# A helical minibinder against Arabidopsis ubiquitin-conjugating enzyme E2 17

The starting design is an 87-residue minibinder that rests its second and third helices, and the loop between them, against probable ubiquitin-conjugating enzyme E2 17 of Arabidopsis thaliana. Its site consists of a helix near the target's N-terminus and several neighbouring loops. All structures here, and all verdicts on whether a mutation strengthens, weakens or maintains binding, come from computation rather than measurement.

Target sequence: MTSSSESTRKGLTKIATNRLQKEFMEWQTNPPSGFKHRVSDNLQRWIIEVHGVPGTLYANETYQLQVEFPEHYPMEAPQVIFQHPAPLHPHIYSNGHICLDVLYDSWSPAMRLSSICLSILSMLSSSSVKQKPKDNDHYLKNCKHGRSPKETRWRFHDDKV

Starting binder sequence: MKTVKELLKEAEEQLRREYEGAEAEKAIKKVREFVQWLVDDITEEVDGPEYLRRLARDMVKKLGRDSERVVNLLYQIGLAVIREKNQ

Computed backbone of the complex, before any changes:
């Protein structure tokens, strides 16, 4: 018996590959301030270190984002999730899912990963409290019904916070 | 042959016929961003006409209404972008 369950997995299109090569070069030479790409052998999944801004609740803290690029990037937004442990924030669920419109309805093919990263850091930096979303437990229950982060991203965008 | 600019204007006009007020302006903004991405990133090697039509259909689906007219205009824009890059 072969590993046929993976036969539907698709790699990146040429458009996605070309765009990622451009963004990779940008990150190698001029990464956005407060971020560091942790190099890996998987070009479709990036790990990004996020350094909290001095003077904010997250000063001197470091977190990791997992970024997974879909087959049709940048027509489709990248999946961006905090790795454990996620920052404690009213728009970040304890499973690392991020309530931020640029990841969903406000995504545009003209945007870059750096734009998303800067938006996430701005969201962190603007908070006056460290607490999880009020609906955290309810949200996590819905994720346990087998929904992927991509599917959750679209539905979450429709649930105004 | 129509240029990218001319076809984009036609797409914008078609969107104003199909969408109302602020929703038309939102749809036009998304289409302009889509076209800018095509100009920046699309190459002749991209899977040919079938892939361009799939991209156009996916973009129109994100706008919220089925419109074969807009799909065809966005498809034509994709072809025009490739044509202008080959000059």
């Amino acid at each position: 018996m072969t590993s046929s369950s993976e036969s539907t997995r698709k790699g990146l299109t040429k458009i996605a590959t070309n765009r990622l090569q451009k963004e990779f070069m940008e990150w190698q030479t001029n990464p956005p301030s407060g971020f560091k790409h942790r190099v890996s052998d998987n070009l479709q999944r990036w790990i990004i270190e996020v350094h909290g801004v001095p003077g904010t609740l997250y000063a001197n803290e470091t977190y990791q984002l997992q970024v997974e690029f879909p087959e049709h990037y940048p027509m489709e937004a990248p999946q961006v999730i905090f790795q454990h442990p996620a920052p404690l924030h009213p728009h970040i669920y304890s499973n690392g899912h991020i309530c931020l419109d640029v990841l969903y309805d406000s995504w545009s093919p003209a945007m870059r990963l750096s734009s998303i990263c800067l938006s996430i850091l701005s969201m962190l930096s603007s908070s006056s409290v460290k607490q999880k979303p009020k609906d955290n437990d309810h949200y996590l229950k819905n994720c346990k019904h087998g929904r992927s982060p991509k599917e959750t991203r679209w539905r979450f965008h429709d649930d105004k916070v | 042959m129509k240029t990218v600019k001319e076809l984009l204007k036609e797409a914008e006009e078609q969107l104003r016929r199909e969408y109302e007020g602020a929703e038309a302006e939102k749809a036009i903004k998304k289409v302009r961003e889509f076209v800018q991405w095509l100009v920046d990133d699309i190459t002749e090697e991209v899977d040919g006409p079938e892939y361009l039509r799939r991209l156009a259909r996916d973009m129109v689906k994100k706008l919220g209404r089925d419109s074969e007219r807009v799909v065809n205009l966005l498809y034509q824009i994709g072809l025009a972008v490739i044509r202008e890059k080959n000059q």

On binder helix 2, Trp37 lies against a nonpolar patch formed by the target's Ile15, Pro74, Met75 and Pro109. The binder's Phe34, Met59 and Lys62 also gather around Met75, while its Ile42, Val46 and Tyr51 meet Ile15. Tyr51 additionally touches target Thr13 and hydrogen-bonds to target His72.

Other polar residues border this patch. Binder Asp41 forms salt bridges with target Arg19 and Lys22, and a backbone hydrogen bond joins binder Asp40 to the same lysine. Binder Glu33 hydrogen-bonds to target Ser108, and binder Glu45 lies against target Lys14.

## 1. Trp37Phe

The Trp37Phe variant is predicted to bind far more tightly than the starting design. In helix 2, phenylalanine meets the same target residues as tryptophan did: Ile15, Pro74, Met75 and Pro109. Elsewhere, binder Gln36 comes into contact with target Ala110, and binder Lys62 stops resting against Met75.

Since the ring keeps its partners, the gain probably reflects a better fit. A phenyl ring is smaller than an indole and has no NH group to satisfy, so it may settle more comfortably among these nonpolar side chains. The variant becomes the current lead.

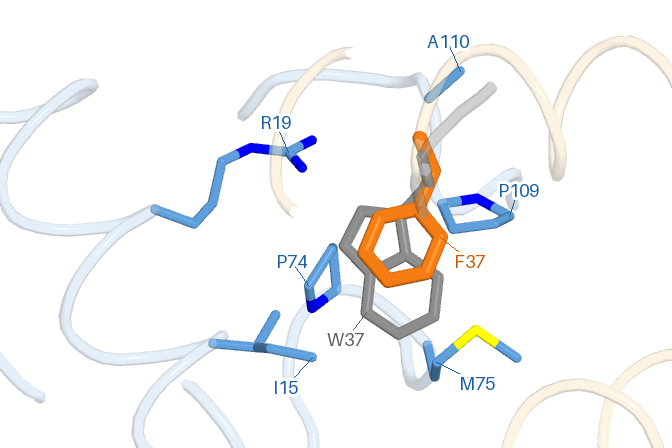
Trp37Phe among target Ile15, Pro74, Met75 and Pro109, with the old side chain in gray, the new one in orange and target residues in blue. The close-ups each come from a single predicted structure, whose polar contacts are dashed; the text counts only contacts that most of the models share.

## 2. Glu45Tyr

Glu45Tyr leaves computed binding about where it was. In the current lead, this loop glutamate only grazes target Lys14, and the tyrosine finds no lasting partner. An aromatic ring offers plenty of surface to bury, but apparently nothing here receives it. Glu45 is kept.

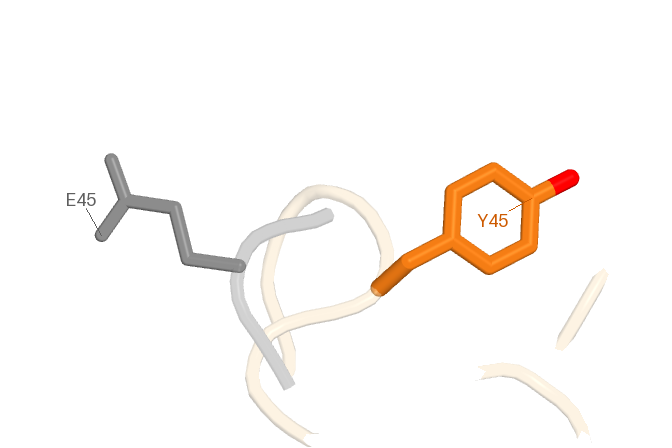
Glu45Tyr, with the old binder laid onto the new pose and no target residue near enough to draw.

## 3. Asp58Ala

With Asp58Ala, predicted binding is essentially unchanged. Both side chains make only glancing contact with target Met75 from helix 3. The carboxylate thus seems to contribute little on balance, and the current lead retains its aspartate.

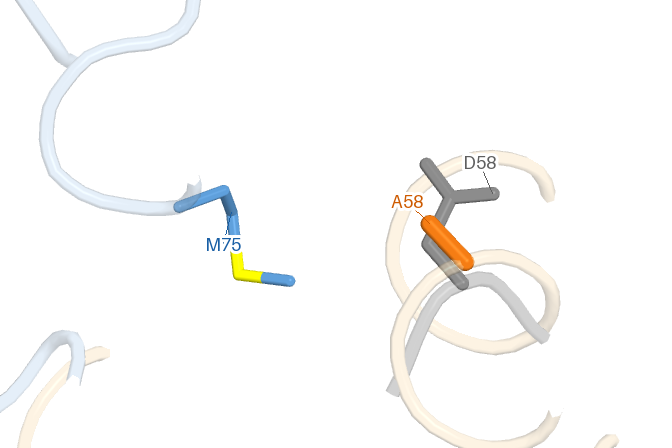
Asp58Ala beside target Met75.

## 4. Leu8Gln

The Leu8Gln variant is expected to bind about as well as the current lead. Position 8 belongs to helix 1, where neither residue engages the target consistently. At the interface, binder Arg54 gains a hydrogen bond to target His72, while binder Asp41 loses its salt bridge to target Lys22. These shifts may cancel, or may simply be minor. The mutation is not carried forward.

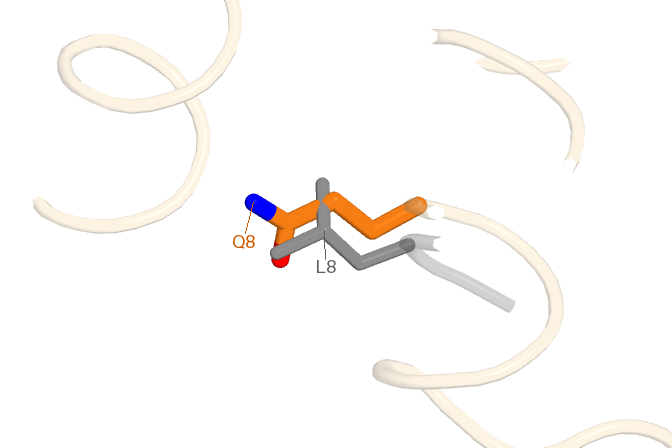
Leu8Gln, with no target residue close enough to be shown.

## 5. Tyr51Arg

Tyr51Arg is predicted to diminish binding. In the current lead, this helix 3 tyrosine rests against target Ile15, whereas arginine only brushes Ile15 and Thr13. The salt bridge from binder Asp41 to target Lys22 also disappears, although the same loss had no evident cost in Leu8Gln.

Poorer contact with Ile15 is one plausible cause. Charge is another, since the target helix carries Lys14, Arg19 and Lys22 and may disfavor a further cation nearby. The current lead is unchanged.

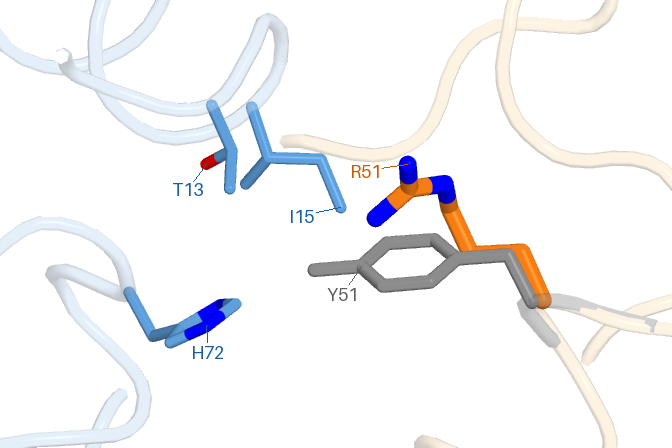
Tyr51Arg with target Thr13, Ile15 and His72.

## 6. Asp41Glu

Computed binding goes down sharply with Asp41Glu. The aspartate, on helix 2, lies against target Arg19 and pairs its charge with both Arg19 and Lys22. With glutamate, the binder cannot be placed reliably on the target, so there are no new contacts to interpret.

The mutation preserves the charge and adds just one methylene group. This suggests that the carboxylate must sit at a particular distance from the helix, which the longer, more flexible glutamate matches poorly. Even a conservative substitution can be costly in a closely fitted salt bridge. Asp41 stays.

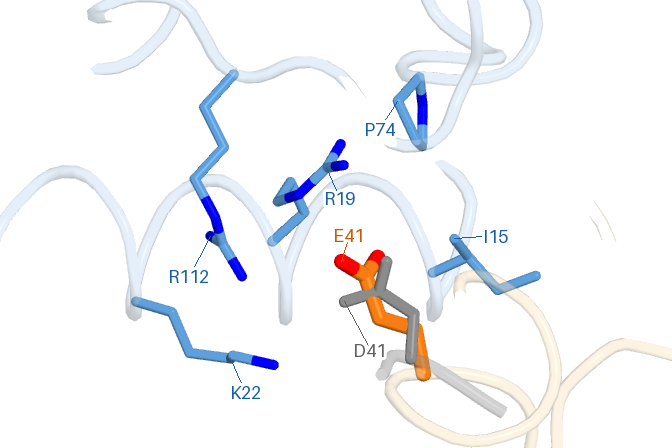
Asp41Glu with target Arg19 and Lys22, along with Ile15, Pro74 and Arg112.

## 7. Phe37His

The Phe37His variant is predicted to bind far more weakly. Phenylalanine contacts target Ile15, Pro74, Met75 and Pro109, but histidine yields no trustworthy arrangement of the complex.

Histidine is also a flat ring smaller than tryptophan, so shrinking the ring is evidently not sufficient. Its nitrogens need hydrogen-bond partners when removed from water, and these nonpolar side chains offer none. Taken together, the three residues suggest a preference for a wholly hydrophobic ring of moderate size. Phe37 remains in the current lead.

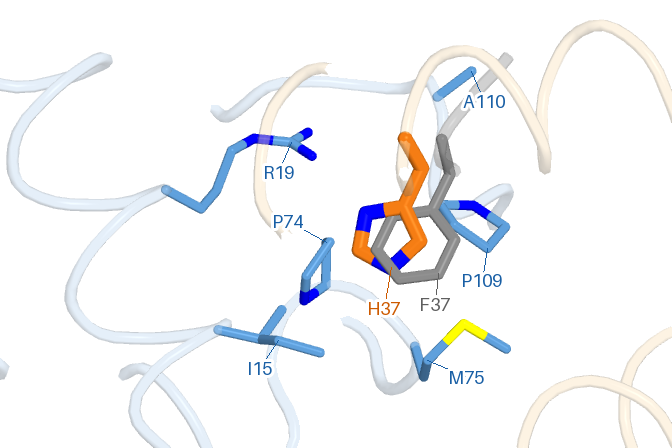
Phe37His surrounded by target Ile15, Pro74, Met75 and Pro109.

## 8. Val31Ile

Val31Ile makes no appreciable difference to predicted binding. Although position 31 lies on helix 2, neither valine nor isoleucine maintains contact with the target. The binder appears to absorb the extra carbon without consequence for the interface, and valine is retained.

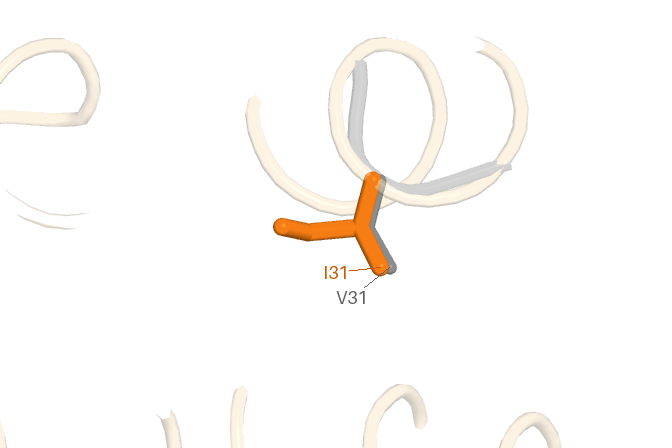
Val31Ile, which has no target residue within drawing distance.

## 9. Tyr51Glu

Tyr51Glu is predicted to boost binding. Glutamate preserves the contact that tyrosine made with target Ile15, presumably through its methylene groups. Elsewhere, binder Lys62 loses a hydrogen bond to the backbone of target Met75.

The contacts alone do not explain the gain, as no new salt bridge appears. However, the order at this position, with glutamate above tyrosine and arginine below, fits a longer-range attraction to the target's positively charged helix. This variant, Trp37Phe/Tyr51Glu, becomes the current lead.

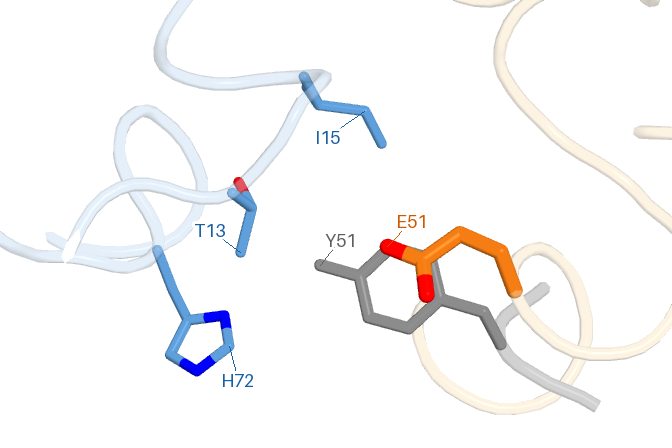
Tyr51Glu with target Thr13, Ile15 and His72.

## 10. Val46Thr

Computed binding holds steady with Val46Thr. This loop residue leans against target Lys14 both before and after the mutation. Threonine has nearly the shape of valine, with a hydroxyl replacing a methyl, and the added polarity is probably easy to accommodate beside a lysine. The current lead keeps Val46.

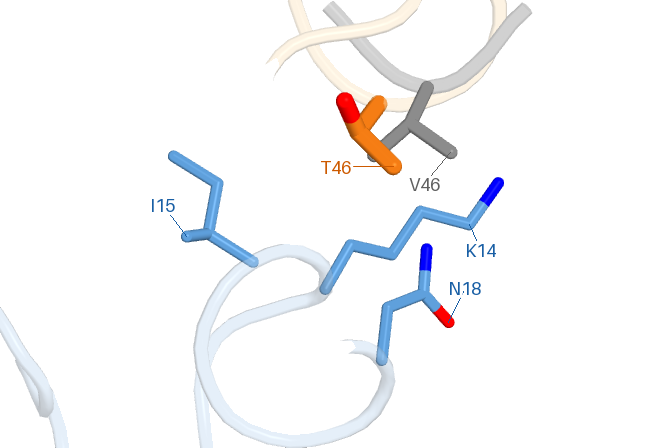
Val46Thr near target Lys14, Ile15 and Asn18.

## 11. Glu33Arg

With Glu33Arg, the binder is predicted to bind more weakly. The glutamate on helix 2 both touches target Ser108 and hydrogen-bonds to it. Arginine stays in contact but loses the hydrogen bond.

One reading is that a longer side chain must now fit against the target loop with no polar interaction to compensate. The reversed charge may also contribute, and this variant cannot separate the two effects. It is set aside.

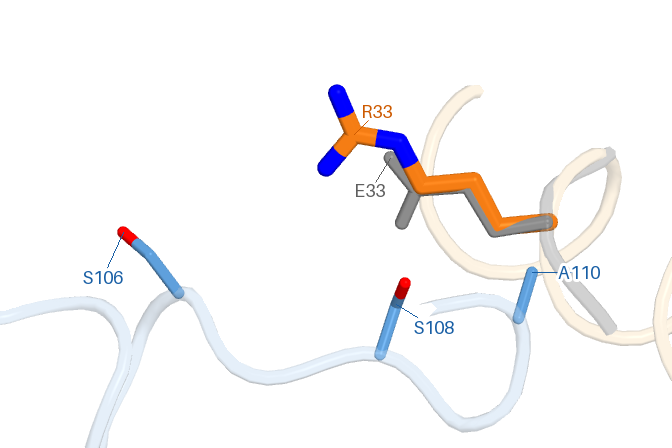
Glu33Arg facing target Ser106, Ser108 and Ala110.

## 12. Ile42Val

Predicted binding stays about level with Ile42Val. From the binder's loop, isoleucine sits against target Ile15, which the shorter valine scarcely reaches. That contact seems to be a minor one, perhaps because other binder residues also cover Ile15. Ile42 is retained.

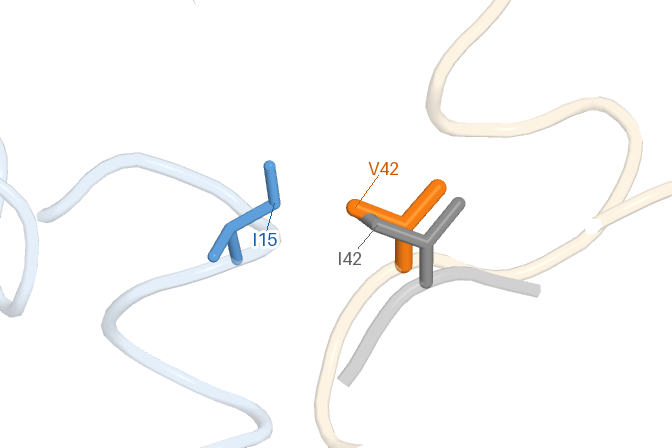
Ile42Val next to target Ile15.

## 13. Glu33Gly

Computed binding goes up with Glu33Gly. The hydrogen bond to target Ser108 disappears along with the side chain, leaving only light contact with target Ser108, Pro109 and Ala110.

Glycine usually destabilizes a helix, so something presumably outweighs both that cost and the lost bond. A likely explanation is that the target loop passes close to helix 2 here and fits better with no side chain in the way. The result also suggests that arginine's penalty involved more than the missing hydrogen bond. Glu33Gly joins Trp37Phe/Tyr51Glu in the current lead.

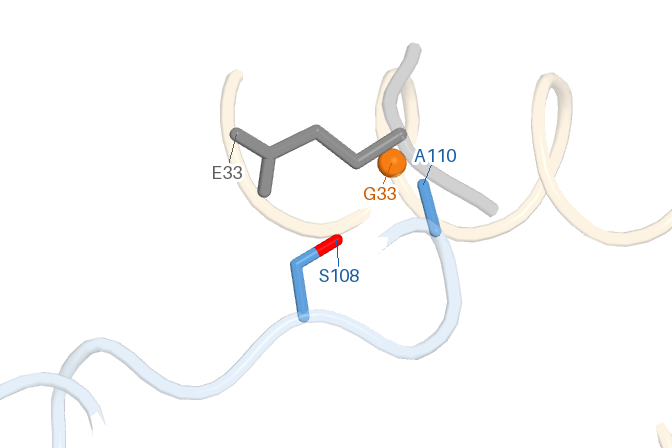
Glu33Gly facing target Ser108 and Ala110.

## 14. Gln36Asn

Gln36Asn is predicted to have little effect on binding. Glutamine reaches from helix 2 to target Ala110, while asparagine, one methylene shorter, only skims it. The fuller contact appears dispensable in this setting, and Gln36 stays in place.

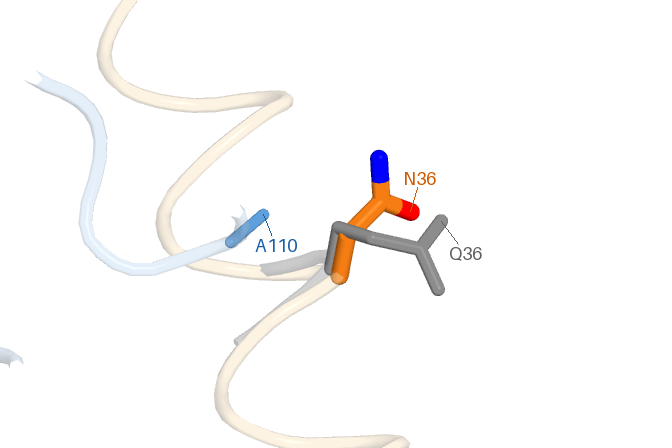
Gln36Asn beside target Ala110.

## 15. Gly33Trp

Gly33Trp is predicted to diminish binding greatly. Where glycine lightly met target Ser108, Pro109 and Ala110, tryptophan presses against Ser108 alone.

The bulky indole probably holds helix 2 away from the target loop. Limited space would account for the whole series at this position, in which glycine is preferred to glutamate and the larger arginine and tryptophan both fare poorly. Gly33 is kept.

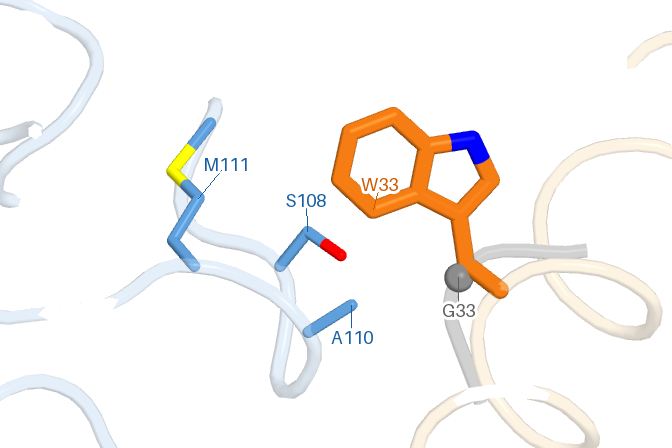
Gly33Trp facing target Ser108, Ala110 and Met111.

## The best design and what the target favors

The best design of the series is Glu33Gly/Trp37Phe/Tyr51Glu. It is predicted to bind far more tightly than the starting design, and its interface is modelled with confidence.

Final binder sequence: MKTVKELLKEAEEQLRREYEGAEAEKAIKKVRGFVQFLVDDITEEVDGPEELRRLARDMVKKLGRDSERVVNLLYQIGLAVIREKNQ

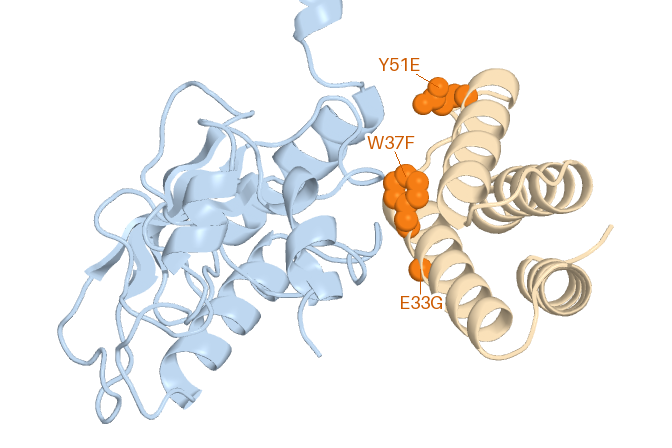
The final complex, with the target in pale blue, the binder in pale orange and the side chains that differ from the start as orange spheres.

In this complex, binder Phe37 occupies the patch formed by target Ile15, Pro74, Met75 and Pro109. Binder Leu55 spans Ile15 and Met75, and the binder's Phe34, Asp58 and Met59 further enclose Met75. Binder Asp41 pairs with target Arg19, and binder Asp40 keeps its backbone hydrogen bond with target Lys22. Target Glu76 forms a salt bridge with binder Lys62 but also lies near the like charge of Asp58.

The predictions favor a compact, nonpolar aromatic ring at binder position 37 and the short carboxylate of aspartate at 41. They also favor glycine at 33, opposite the target's Ser108 loop, and glutamate at 51, beside its basic helix. They disfavor tryptophan or histidine at 37, the longer glutamate at 41, large side chains at 33 and arginine at 51. The substitutions tried at positions 8, 31, 36, 42, 45, 46 and 58 leave computed binding about the same. By these predictions, a binder for this site does best with a well-fitted hydrophobic centre, acidic groups suitably placed along the target's basic helix, and room left for the Ser108 loop.